The target is plastocyanin A/B from parsley (Petroselinum crispum), a copper protein that carries electrons in photosynthesis.

Target sequence: AEVKLGSDDGGLVFSPSSFTVAAGEKITFKNNAGFPHNIVFDEDEVPAGVNAEKISQPEYLNGAGETYEVTLTEKGTYKFYCEPHAGAGMKGEVTVN

Starting minibinder: KKFHLGRARKKFEEAYGMMRNALENGDLERARELANFFRESIPSLKINFEEFVERDPDDVSDELIEAVNEALEEYGKRYRDFVEEYERVAAAQ

Predicted structure:
């Protein structure tokens, strides 16, 4: 699965913002147009036993095409956000079946 | 969800560095795009803090409130100062 960080014109969004993967399927977060974003999983909104900090990428992805890859194995719903832009609605969720 | 002013400041400093660099390299379109991105990030910080205050009021000190307000004012001023410089550079083209 591939998730864009930001729209082509710098909009503060994940695209898609909601999606489903199989356990063990690779998720690629990709900076779209070179606007800085990060990916932080909400420690209160991940399945039990999941370490939100370990699966987060708190450092900015600054360059267009820069990626962060993660694989999730615990079934359930994981909510994530771009830390400085959560207030603008830059949030997402992934369900692992 | 947590609120980390220090991490927020680090992200603003990184974005500001990118817009300064674009302006210094003469990439005016990119400088303008990054400046707009920087400006849009400011109200998001305010909303993030307001949501934290509502959710966890016992964790909010007067000291934190003051620090957040200072950051919002600081970043607003840096944006406005950048735009003034941008306009001077663009006019000199």
């Amino acid at each position: 699965a591939e998730v864009k960080l930001g729209s082509d014109d710098g909009g503060l969004v994940f695209s898609p913002s909601s999606f489903t993967v199989a356990a063990g399927e690779k998720i690629t977060f990709k900076n779209n147009a070179g606007f800085p974003h990060n990916i932080v999983f909400d420690e209160d909104e991940v399945p039990a036993g999941v370490n939100a900090e370990k699966i987060s990428q708190p450092e900015y992805l600054n360059g267009a095409g820069e990626t962060y890859e993660v694989t999730l194995t615990e079934k359930g719903t994981y909510k994530f956000y771009c830390e400085p832009h959560a207030g603008a609605g830059m949030k997402g969720e992934v369900t692992v079946n | 969800k947590k609120f980390h002013l220090g991490r927020a400041r680090k992200k603003f400093e990184e974005a500001y560095g990118m817009m300064r660099n674009a302006l210094e390299n003469g990439d005016l379109e990119r400088a303008r795009e990054l400046a707009n991105f920087f400006r849009e990030s400011i109200p998001s910080l305010k909303i993030n803090f307001e949501e934290f205050v509502e959710r966890d009021p016992d964790d909010v000190s007067d000291e934190l409130i003051e620090a957040v307000n200072e950051a919002l004012e600081e970043y607003g001023k840096r944006y406005r100062d950048f735009v003034e410089e941008y306009e001077r550079v663009a006019a000199a083209q």

The site spans the target's L12, F35, P36, Y60 and the stretch from E83 to A88, along with acidic loop residues such as D42 and E59. All structures and binding effects described here are computed, and none has been measured. Each trial mutates the baseline, meaning the best binder so far.

## Trial 1

Problem: What does M18K do in the binder's first helix?

Solution: Predicted binding is far weaker. Methionine rests against target P36 and N62, whereas the lysine variant has no reliable bound position. A charge is probably unwelcome beside the nonpolar proline ring.

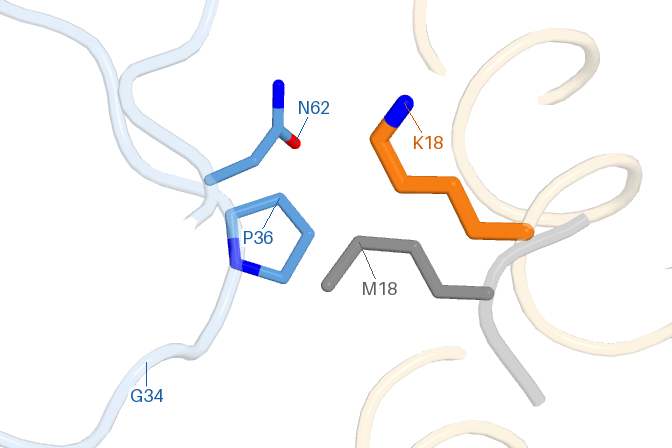
M18K near target G34, P36 and N62, with the old side chain gray, the new one orange and target residues blue. Each close-up shows one of several predicted models, with close polar atoms joined by dashes; the discussion ignores those that don't recur across predictions.

## Trial 2

Problem: How does K1R+E14I fare?

Solution: It comes out far ahead in the prediction and becomes the baseline. Binder E14 lies against target Y60, close to the similarly charged E59. Isoleucine removes that charge and touches target P36, Y60 and N62. At the binder's tip, arginine stays on target Y81 but loses a backbone hydrogen bond to D42. Less repulsion and more nonpolar contact plausibly help, though this trial alone cannot separate the mutations.

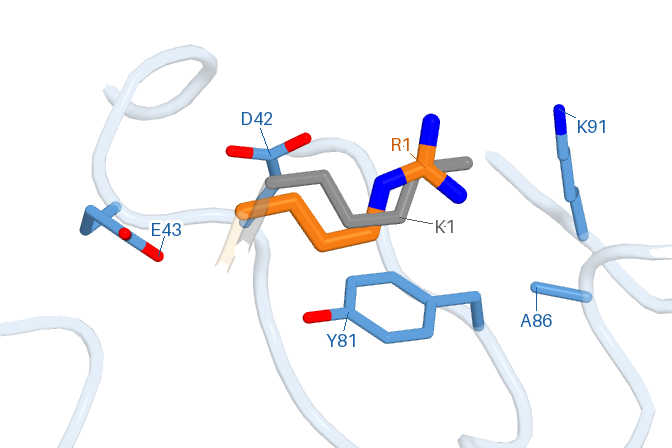
K1R with target D42, Y81 and K91.

## Trial 3

Problem: What happens when R1K restores the original lysine?

Solution: Predicted binding is about the same, so R1 stays. Both side chains lie against target Y81 near the positive K91, and lysine adds a salt bridge to D42. This points to E14I as the source of the previous gain.

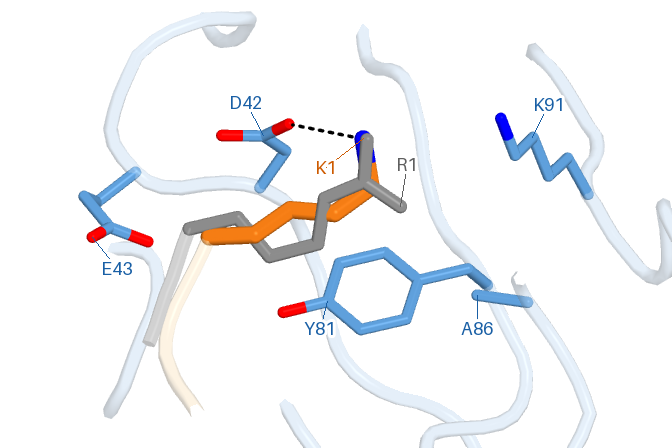
R1K beside target D42, Y81 and K91.

## Trial 4

Problem: Where does R1H+L34A stand?

Solution: It is roughly level in the prediction and is not kept. Histidine adds a hydrogen bond to target Y81, while alanine in helix 2 still touches target F35. Binder K10 loses its salt bridge to target E59, so gains and losses may cancel.

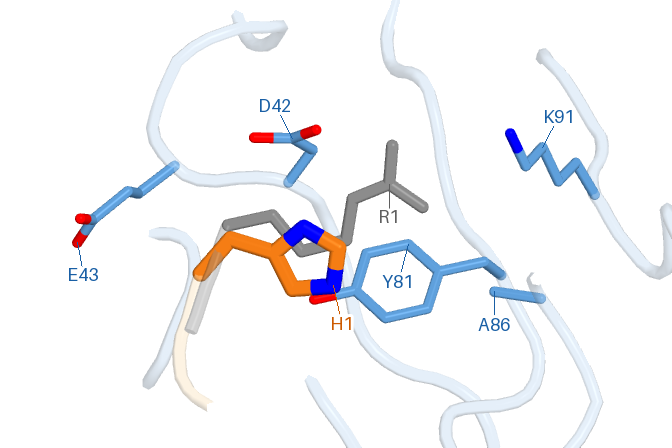
R1H among target D42, Y81 and K91.

## Trial 5

Problem: What follows from R7V in helix 1?

Solution: It is predicted to weaken binding greatly. Arginine contacts target P58 and forms a salt bridge with E83. Valine retains the backbone hydrogen bond to target Y60 and touches E83, but cannot pair with its charge, which likely explains the drop.

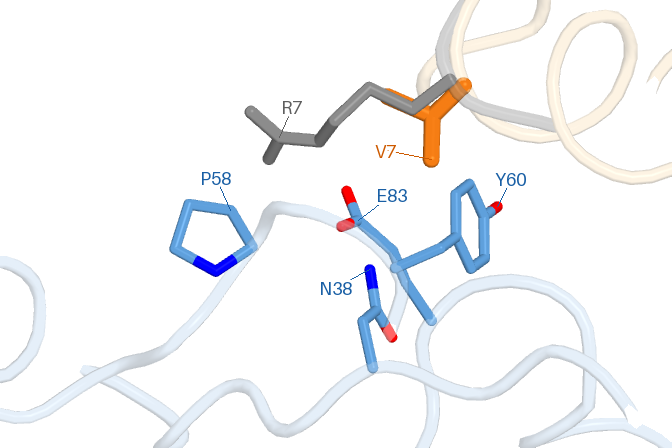
R7V with target P58, Y60 and E83.

## Trial 6

Problem: How does I14L+E33V compare with the baseline?

Solution: The prediction hardly moves, and neither mutation is retained. Leucine only grazes target P36, Y60 and N62, where isoleucine sits snugly. Valine trades glutamate's contact with target F35 for faint ones with D8, D9 and G10. New contacts from binder K11 to target F35, P36 and H85 may compensate.

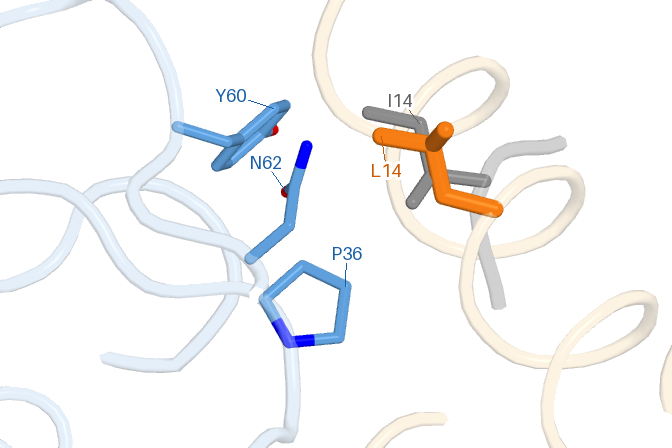
I14L facing target P36, Y60 and N62.

## Trial 7

Problem: What does R30M+S44Y do in helix 2?

Solution: The pair falls far behind in the prediction, with no dependable placement on the target. In the baseline, R30 hydrogen-bonds to the target backbone at A33 and G34, and binder S44 does so at P84, G87 and A88. Methionine cannot replace arginine's bonds and tyrosine may be too bulky, but either mutation could be responsible.

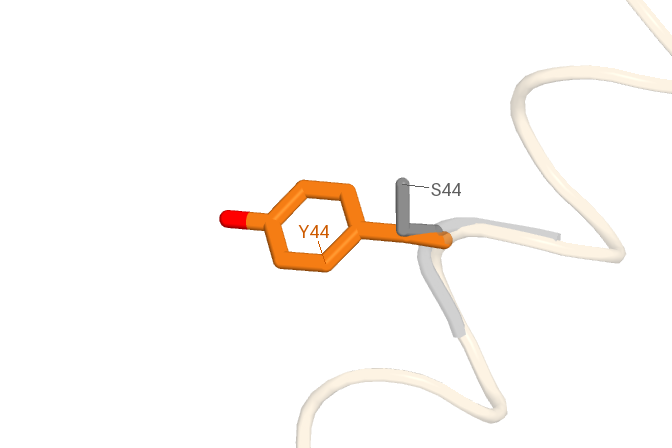
S44Y, with the old binder overlaid on the new pose and no target residue near enough to draw.

## Trial 8

Problem: What is the effect of R1K+N48E?

Solution: Predicted binding stays much the same, as the baseline remains in place. Binder K1 gains backbone hydrogen bonds to target D42, E43 and D44. Binder N48 bonds to the target backbone at E83, P84 and G87, while glutamate bonds at A86 and brings its charge near target E83. These effects may offset each other.

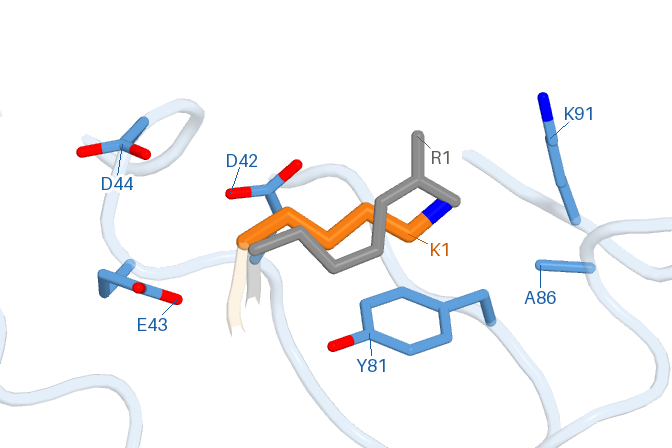
R1K alongside target D42, E43, D44 and Y81.

## Trial 9

Problem: How does H4R in the binder's opening loop fare?

Solution: It ties in the prediction and is set aside. Histidine scarcely reaches target E83, whereas arginine forms a salt bridge with it. Binder R7 already pairs with that glutamate, so a second partner may add little.

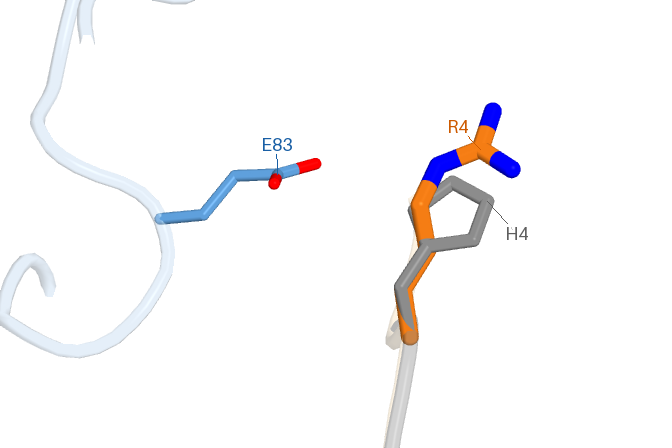
H4R next to target E83.

## Trial 10

Problem: What comes of R1K+I14K?

Solution: Predicted binding is much weaker. Position 1 keeps its contacts, but K14 loses isoleucine's hold on target P36 and Y60, touching only N62. Binder K10 also loses its salt bridge to target E59. Since R1K alone is neutral, I14K is the likely cause: this spot seems to prefer a nonpolar side chain to either charge.

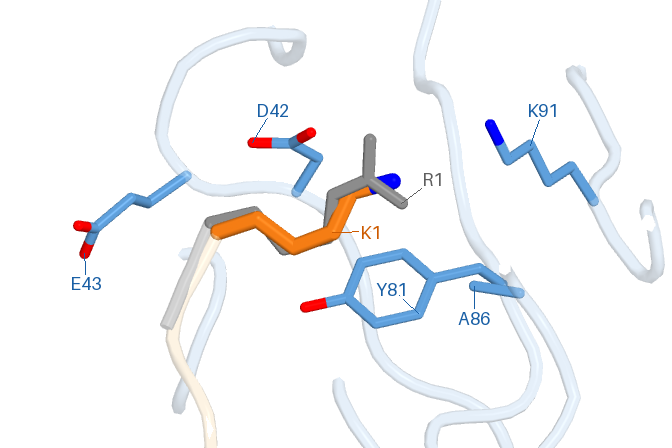
R1K near target D42, Y81 and K91.

## Trial 11

Problem: What does E33A change in helix 2?

Solution: It comes out slightly ahead in the prediction and joins the baseline. Both residues touch target F35, so the contacts do not explain the gain. A small, uncharged group may sit more comfortably beside that ring.

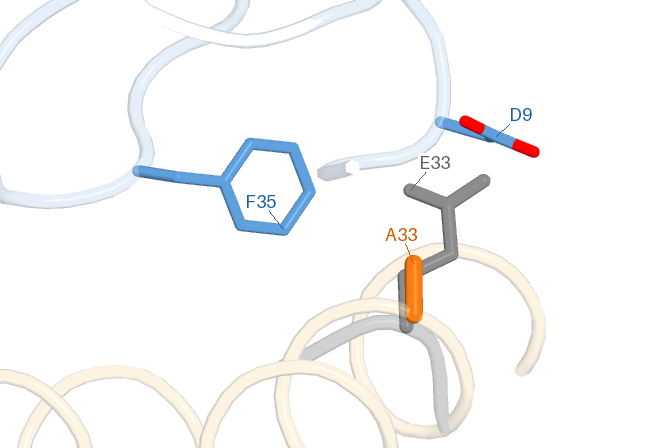
E33A with target D9 and F35.

## Trial 12

Problem: How does the design respond to K11L in helix 1?

Solution: The mutation is predicted to strengthen binding and is carried forward. Lysine lies against target Y60, P84 and H85, and leucine keeps these neighbors while adding P36. It probably fits among their rings without the cost of burying a charge.

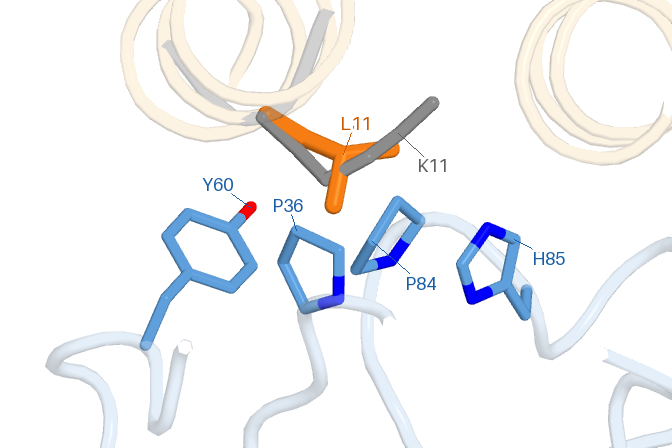
K11L amid target P36, Y60, P84 and H85.

## Trial 13

Problem: Where does R1K+L64F land?

Solution: It runs about even in the prediction, leaving the baseline as it is. Lysine again adds a salt bridge to target D42. Position 64, in binder helix 3, makes no lasting target contact as either leucine or phenylalanine.

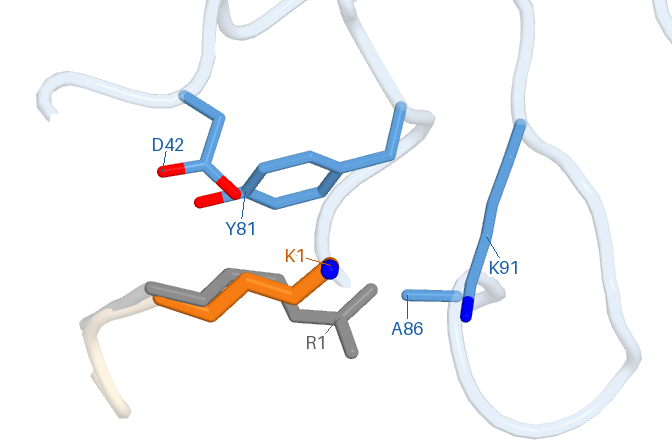
R1K with target D42, Y81, A86 and K91.

## Trial 14

Problem: What about R1K+S41T?

Solution: Predicted binding is essentially unchanged, and the pair is dropped. Threonine in helix 2 preserves serine's hydrogen bond to target H85 and also leans on that residue, while lysine pairs with target D42. Binder I14 loses touch with target Y60. Either small hydroxyl side chain seems to serve at position 41.

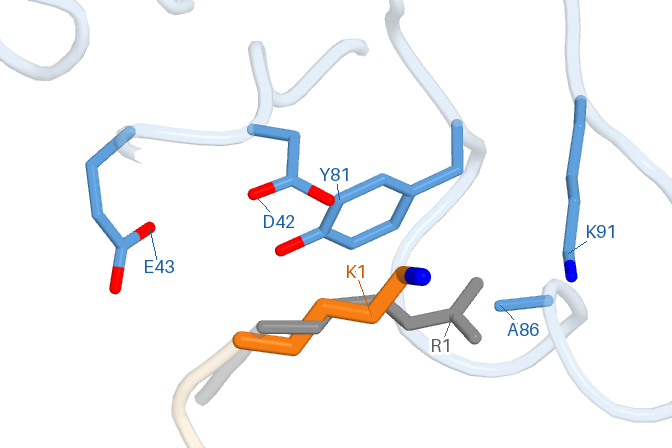
R1K by target D42, E43 and Y81.

## Trial 15

Problem: What does R1Y do at the binder's tip?

Solution: It makes little difference to predicted binding, so arginine remains. Tyrosine still rests on target Y81, removes the like charge near K91 and gains a backbone hydrogen bond to D42. A chain end may be too mobile for these changes to matter.

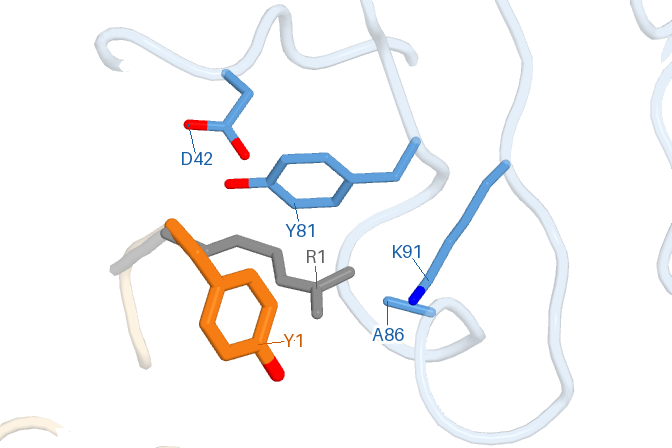
R1Y beside target D42, Y81 and K91.

## Trial 16

Problem: How does N48D in helix 2 compare?

Solution: It comes out neither ahead nor behind in the prediction and is not adopted. Of asparagine's hydrogen bonds to the target backbone at E83, P84 and G87, aspartate keeps only the one to G87. A new contact with target A86 may make up the difference.

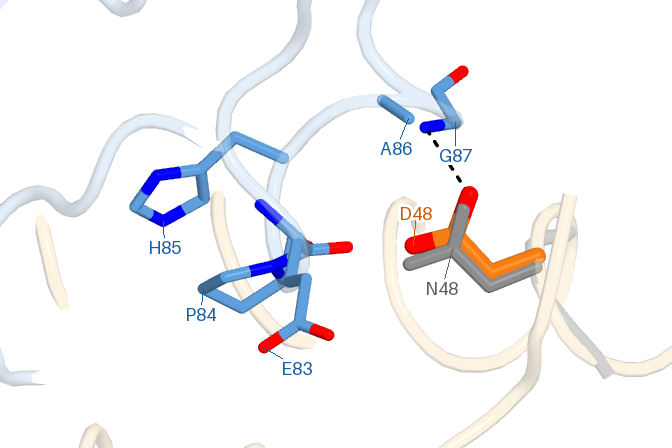
N48D with target E83, P84, A86 and G87.

## What the target wants

The best design carries K1R+K11L+E14I+E33A. Its predicted binding is far stronger than that of the starting design, and its interface is modelled with confidence.

Final sequence: RKFHLGRARKLFEIAYGMMRNALENGDLERARALANFFRESIPSLKINFEEFVERDPDDVSDELIEAVNEALEEYGKRYRDFVEEYERVAAAQ

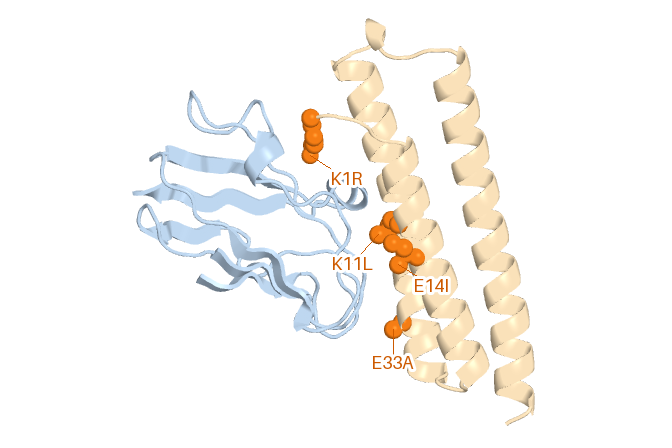
The whole final complex, with the target pale blue, the binder pale orange and side chains that differ from the start as orange spheres.

The predictions favor nonpolar side chains at binder positions 11, 14 and 18, gathered around target P36 and reaching Y60, N62 and P84. In helix 2, binder F37 covers target L12, F35, P36, H37 and H85, though no trial tests it, and alanine has a slight edge over glutamate at position 33.

Polar contacts surround this core. The predictions favor arginine at binder position 7, opposite target E83, and the model pairs binder K10 with target E59. Serine or threonine at position 41 bonds to target H85, while binder R30, S44 and N48 bond to the target backbone. Binder positions 1, 4, 34, 48 and 64 tolerate the mutations tried, and extra salt bridges from the opening loop bring no clear predicted gain.

The changes to avoid, by these predictions, are lysine at 11 or 18, either charge at 14, trading R7 for a short nonpolar residue, and the combination R30M+S44Y.